A binder at this site on bacterial L-rhamnose 1-epimerase has to deal with three kinds of chemistry at once: a cluster of hydrophobic side chains, helices studded with charges of both signs, and a loop that offers its backbone for hydrogen bonding. Covering the hydrophobic groups is generally favorable, but each polar group that loses its water needs a new partner.

The target sequence is: MKRFGSVVRLRPEKEAEYRQLHAEVWPQVLDRITRSNIRNFTIFLRDGLLFSYLEYVGSDYDADMEAIAQDPHTREWWALTDLCQERMATSPDSQWAPMEQVFHHD

The starting binder, a 118-residue nanobody, is: EVQLVESGGGLVQPGRSLTLSCAASGFTFEDALMGWYRQAPGKQRELVAAINLGYTDYADSVKGRFTISRDNAKNSIYLQMNSLRPEDTALYYCAADPRLFPYSKSYWGQGTQVTVSS

Numbering runs sequentially along each chain and follows no antibody scheme. All structures and binding outcomes here come from prediction rather than experiment.

At the start, the binder's CDR1 and CDR2 lie along the target's helical stretch from Arg75 to Leu83. CDR3 reaches into the hydrophobic cluster and pairs with the target's backbone at Asp93 and Gln95, while framework residues Tyr37 and Trp108 meet target Arg87.

The first step, R99Y, is flagged for lower predicted affinity. Arg99 in CDR3 lies against target Trp78 and forms a salt bridge with target Asp82. Tyrosine cannot supply that positive charge, a likely cost, although the variant is not placed reliably enough to read its contacts. Arginine stays.

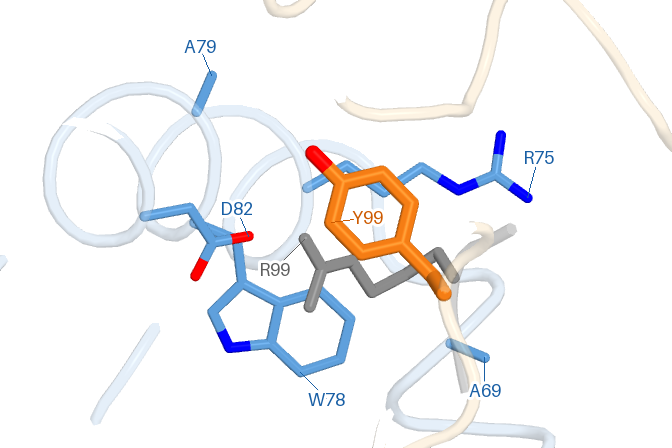
R99Y near target Trp78 and Asp82, with the old side chain in gray, the new one in orange and target residues in blue. Each close-up shows one of several predicted models, with close polar atoms joined by dashes; the text goes by what most predictions agree on, which may be fewer bonds.

If P102I is introduced, binding is expected to weaken. Pro102 in CDR3 only grazes target Tyr61, Met65 and Trp96, and the isoleucine's placement is uncertain, so contacts explain little. Proline restricts the backbone and may help shape the loop. It is retained.

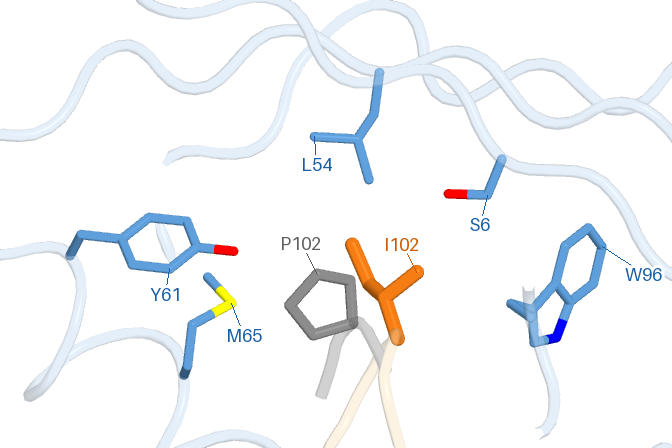
P102I with target Tyr61, Met65 and Trp96.

A50F/Y55T, compared with the best design so far, produces looser predicted binding. In CDR2, Ala50 just brushes target Leu83, whereas Tyr55 hydrogen-bonds to target Glu76 and covers Glu76, Ala79 and Leu80. The variant has no dependable model. Threonine may be too short, or phenylalanine too bulky, and both are dropped.

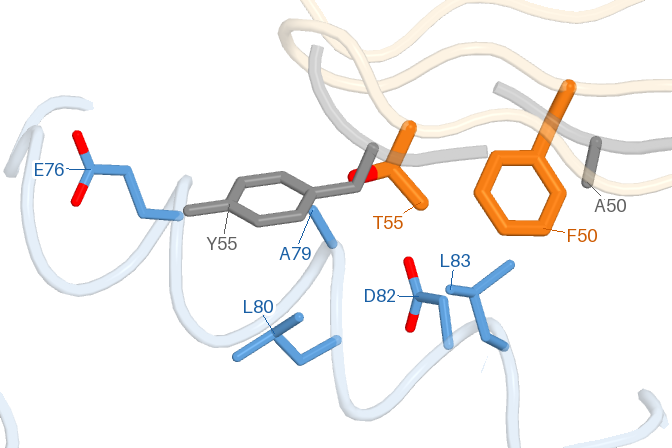
A50F/Y55T along target Glu76, Ala79, Leu80 and Leu83.

In this binder, D57E reduces predicted binding. Asp57 in CDR2 pairs with target Arg11 and Lys14 and touches Leu83. Where the glutamate settles is unclear, but since it keeps the charge, its extra methylene may misplace the carboxylate. Aspartate remains.

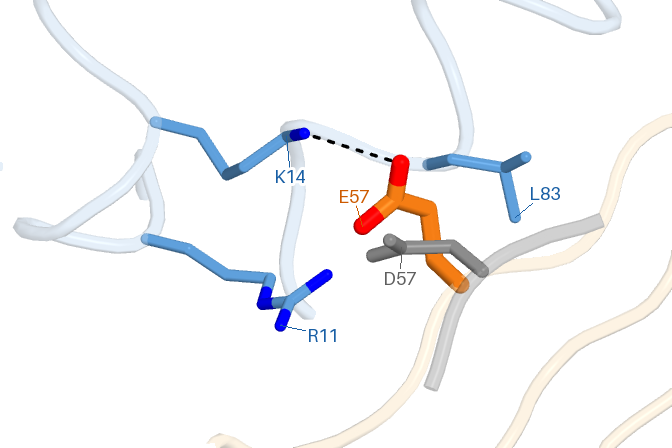
D57E with target Arg11, Lys14 and Leu83.

Once A50F/F101V is made, the binder is expected to grip more loosely than the best design so far. Phe101 in CDR3 nestles among target Ile38, Phe41, Leu54, Met65, Ile68 and Trp78. Valine would probably underfill this pocket, but the bound arrangement is unresolved, and enlarging Ala50 may also contribute. Neither is kept.

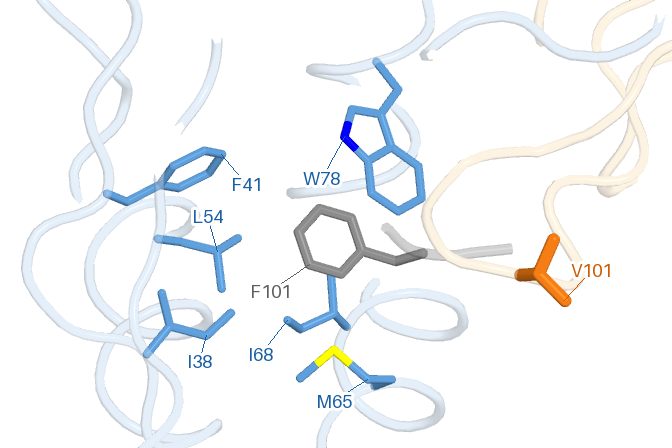
F101V, laid onto the earlier design's pose, among target Ile38, Phe41, Leu54, Met65, Ile68 and Trp78.

The next step, F101L, registers a fall in computed affinity. Leucine is hydrophobic too, but it is smaller than phenylalanine and lacks a flat ring to set against target Phe41 and Trp78. With no trustworthy structure for the variant, we can only infer that the pocket cares about size and shape. Phe101 stays.

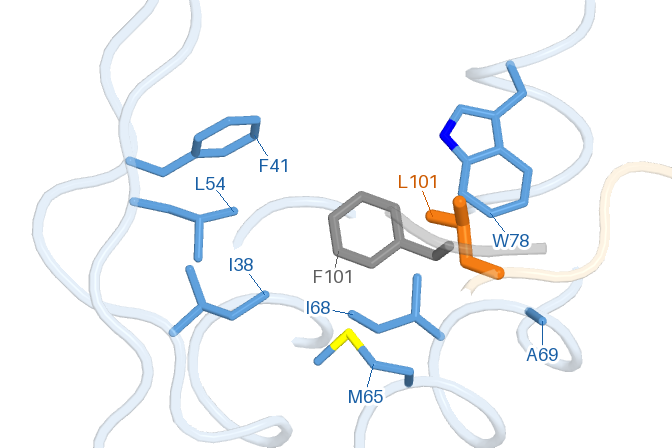
F101L surrounded by target Phe41, Met65, Ile68 and Trp78.

If L33I is introduced, binding is predicted to weaken. Leu33 in CDR1 rests against target Asp82. Isoleucine has the same atoms but branches nearer the backbone, which may spoil the fit, though its contacts cannot be assigned. Leucine is retained.

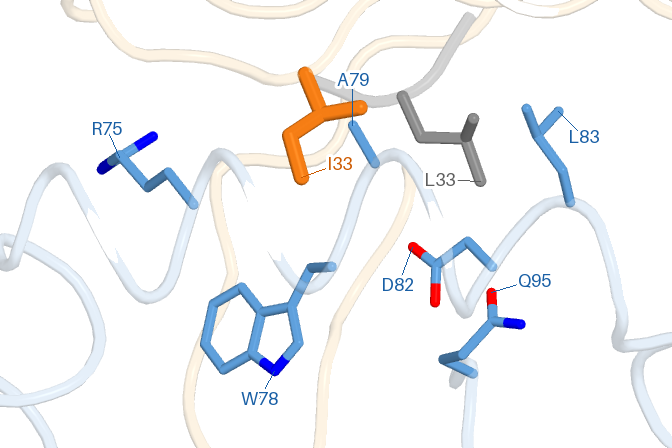
L33I near target Trp78, Ala79 and Asp82.

N52Y, set against the best design so far, gives looser modelled binding and is discarded. Asn52 in CDR2 sits against target Ala79, close to the helix surface. The variant finds no convincing position, and a reasonable guess is that a ring needs more room than this spot offers.

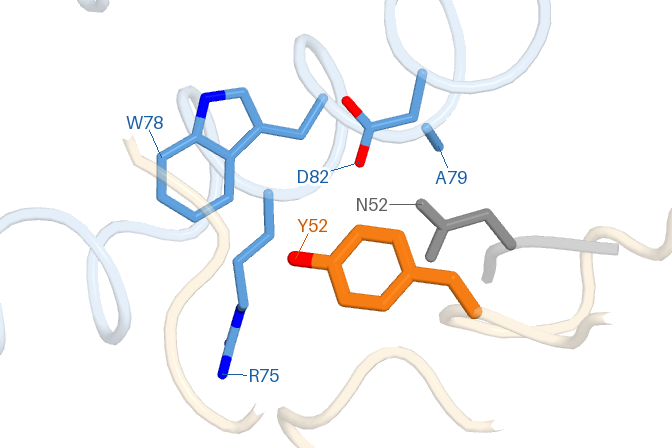
N52Y with target Arg75, Trp78, Ala79 and Asp82.

In this binder, N52A boosts predicted binding. Alanine keeps the contact with target Ala79, now between two small nonpolar side chains. It plausibly avoids both the cost of burying an amide and the crowding of a tyrosine. N52A is carried forward in the best design so far.

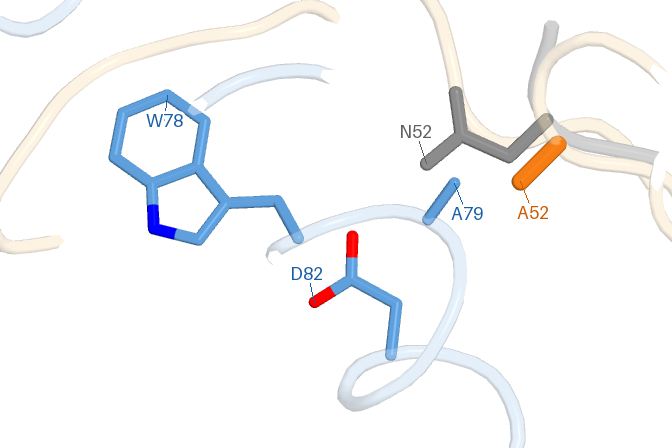
N52A with target Trp78, Ala79 and Asp82.

Once D97Q/P102V is made, the predicted grip is looser than that of the N52A design. Asp97 in CDR3 forms a salt bridge with target Arg87, which neutral glutamine cannot reproduce, while Pro102 lightly touches target Tyr61 and Trp96. The new geometry is uncertain, and either lost charge or altered loop shape could be responsible. The pair is dropped.

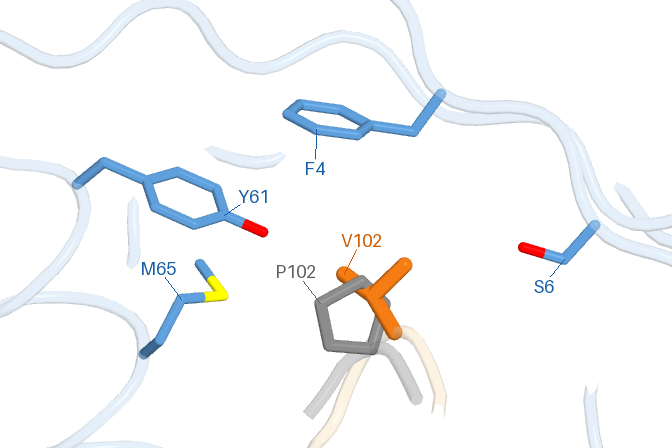
P102V near target Phe4, Ser6, Tyr61 and Met65.

For S106T, computed affinity reads about level. Ser106 in CDR3 hydrogen-bonds to target Arg87, pairs backbone to backbone with target Asp93 and lies against both. Threonine keeps the hydroxyl and all these interactions, although binder Tyr103 loses contact with target Ser6. The added methyl brings no evident advantage, so serine stays.

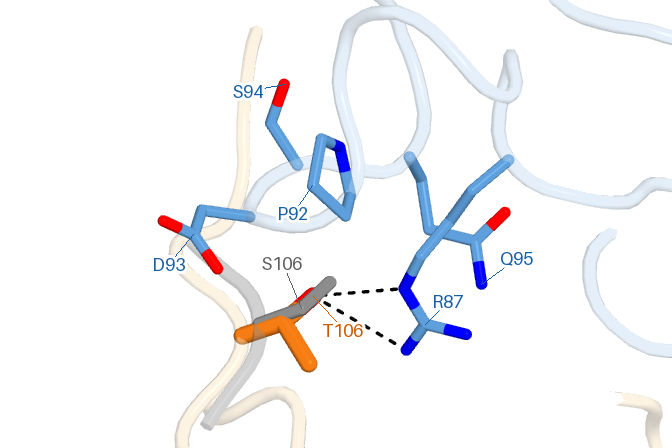
S106T beside target Arg87, Asp93 and Ser94.

If G54R/S104T is introduced, predicted binding stays about the same. Gly54 in CDR2 has no steady partner, and arginine there reaches target Glu76 to form a salt bridge. In CDR3, Ser104's backbone pairing with target Gln95 gives way to hydrogen bonds from the threonine side chain to the backbone of Gln95 and Trp96. The effects may cancel or may both be small. The N52A design remains the reference.

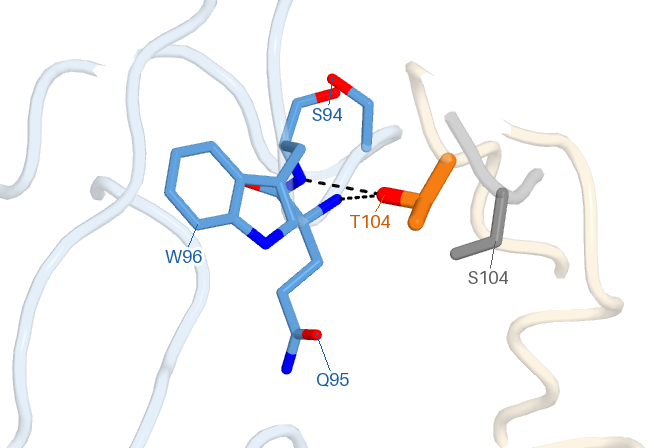
S104T beside target Ser94, Gln95 and Trp96.

A52D/Y58F, compared with the best design so far, produces far looser predicted binding. Ala52 lies against target Ala79, while Tyr58 in CDR2 scarcely reaches target Arg11. A carboxylate pressed against the helix near target Asp82 is a plausible liability. However, no reliable structure shows this, and losing the hydroxyl of Tyr58 may matter too. Both replacements are discarded.

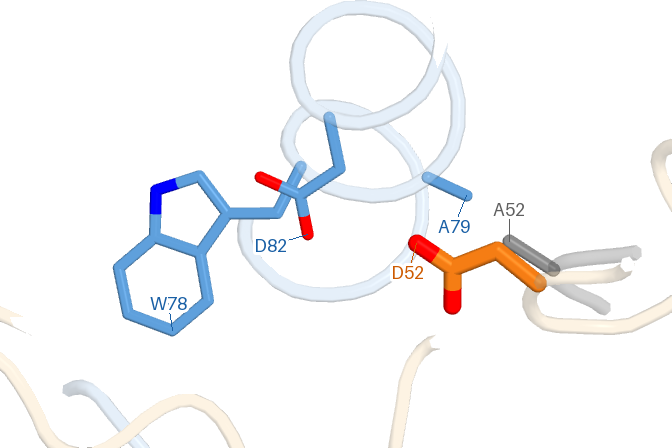
A52D with target Trp78, Ala79 and Asp82.

In this binder, G54R/P98I greatly boosts predicted binding. Arg54 again adds a salt bridge to target Glu76, while position 98 in CDR3 makes no lasting target contact as either proline or isoleucine. Elsewhere, binder Ser104 gains backbone and side-chain hydrogen bonds to the backbone of target Trp96, and binder Asp31 loses its packing against target Arg75 but keeps the salt bridge.

Replacing the proline may let CDR3 settle better against the target loop. Still, neither replacement is tested alone, so the gain belongs to the pair. Both join N52A in the best design so far.

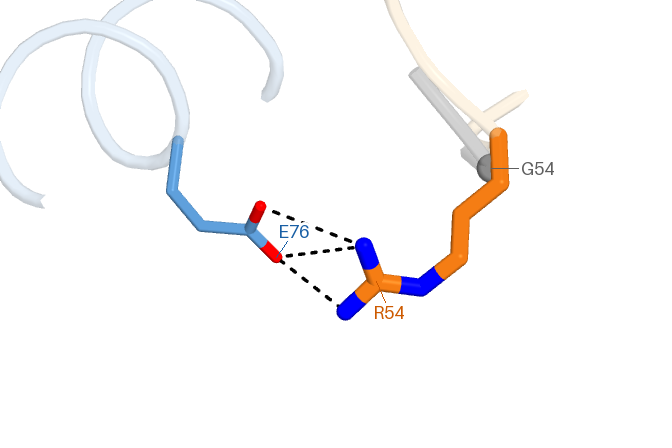
G54R with target Glu76.

Once D31P/P102E is made, the binder is expected to grip far more loosely than the best design so far. Pro31 in CDR1 touches target Arg75 but cannot replace the salt bridge. Pro102, which now rests on target Phe4, becomes a glutamate against target Trp96, bringing charge into largely nonpolar surroundings. Binder Ser104 also loses its bonds to Trp96, and Ser106 its packing against target Arg87. Either replacement could be costly, and neither is kept.

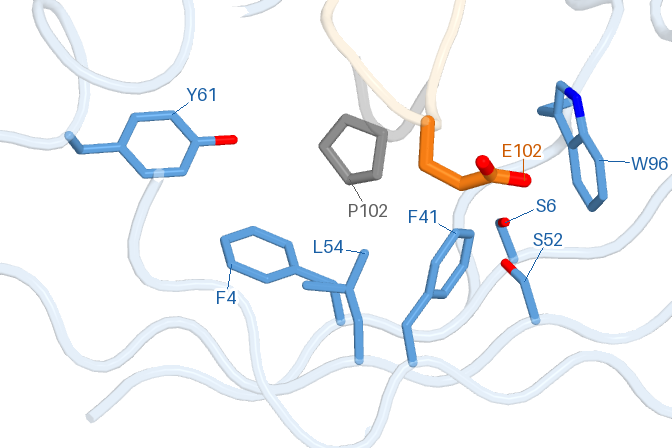
P102E among target Phe4, Phe41, Tyr61 and Trp96.

With I51L, the affinity prediction is essentially flat. Both isoleucine and leucine at this CDR2 position merely skim target Leu83, so moving a methyl branch presumably changes little that the target meets. Ile51 stays.

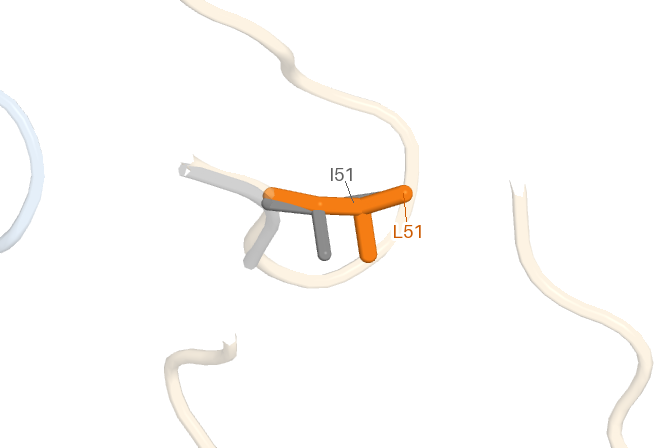
I51L, with no target residue close enough to be drawn.

If P102I is introduced into the current design, modelled binding weakens. Contact at this position shifts from target Phe4 to Phe41, while binder Phe101 loses its own contact with Phe41. Binder Tyr103 gains packing against target Trp96, and Ser104 gains a backbone pairing with target Gln95 but loses its side-chain bonds to Gln95 and Trp96. Isoleucine seems to disturb its neighbors in the loop, and proline is retained.

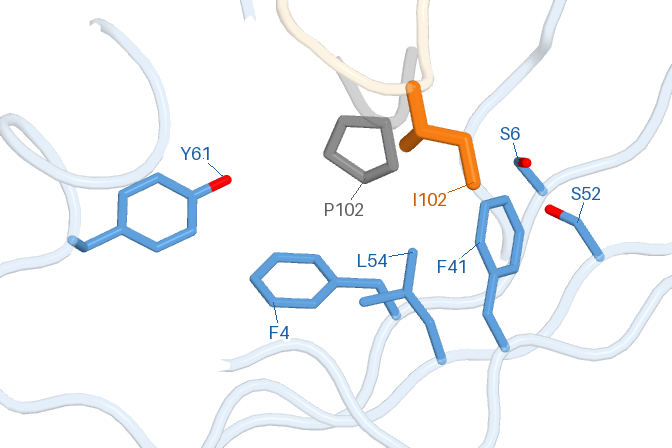
P102I with target Phe4, Phe41 and Leu54.

S104Y, compared with the best design so far, produces looser computed binding. Tyrosine hydrogen-bonds to target Asp82, lies against Asp82, Gln95 and Trp96, and bonds through its backbone to target Ser94. It gives up serine's hydrogen bonds to the backbone of Gln95 and Trp96, which are apparently worth more than the added surface. Serine remains.

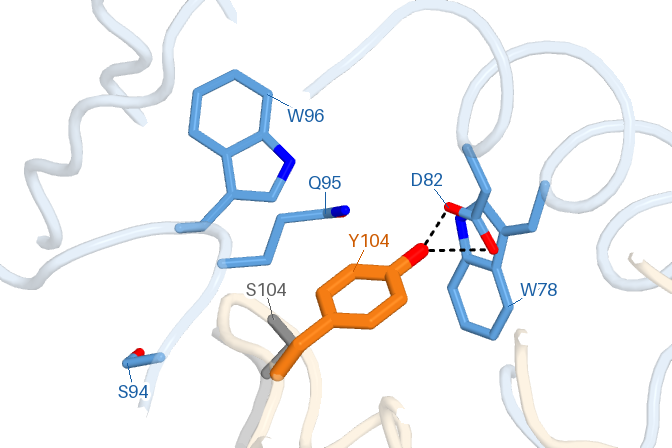
S104Y with target Asp82, Ser94, Gln95 and Trp96.

In the current binder, R99Y reduces predicted binding. Tyrosine preserves the contact with target Trp78 and lies against Asp82, but offers that carboxylate a neutral hydrogen bond in place of a salt bridge. Binder Asp31 regains packing against target Arg75, and the Phe101 backbone bonds to target Tyr61. These additions seem not to repay the lost charge pair, and arginine stays.

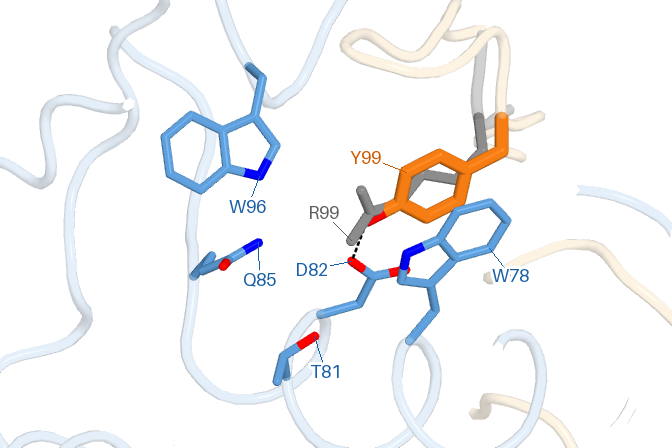
R99Y near target Trp78, Thr81 and Asp82.

The best design overall carries N52A/G54R/P98I and is predicted to bind far better than the start. Its sequence is: EVQLVESGGGLVQPGRSLTLSCAASGFTFEDALMGWYRQAPGKQRELVAAIALRYTDYADSVKGRFTISRDNAKNSIYLQMNSLRPEDTALYYCAADIRLFPYSKSYWGQGTQVTVSS

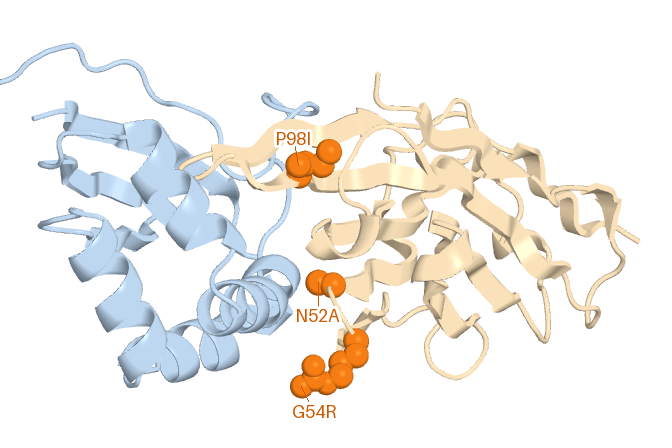
The whole final complex, with the target in pale blue, the binder in pale orange and the side chains of N52A/G54R/P98I as orange spheres.

For this target, the predictions favor an aromatic anchor supported by matched charges. Binder Phe101 occupies the hydrophobic pocket, with proline beside it at 102. Arg99 pairs with target Asp82, and the short Asp57 with target Arg11 and Lys14. Binder Asp31, Arg54 and Asp97 complement target Arg75, Glu76 and Arg87 respectively, though their separate contributions are untested.

Along the target helix, the favored binder has a small nonpolar Ala52, together with Leu33 and Tyr55. Along the target loop it uses small hydroxyl side chains: serine at 104, and serine or threonine at 106. Ile98 is favored in company with Arg54, despite having no steady target contact.

The predictions argue against shrinking the anchor, neutralizing position 99, lengthening the acid at 57, putting isoleucine at 33 or 102, or adding a large ring at 52 or 104. Negative charge at 52 or 102 is also suspect, although that evidence comes only from paired replacements.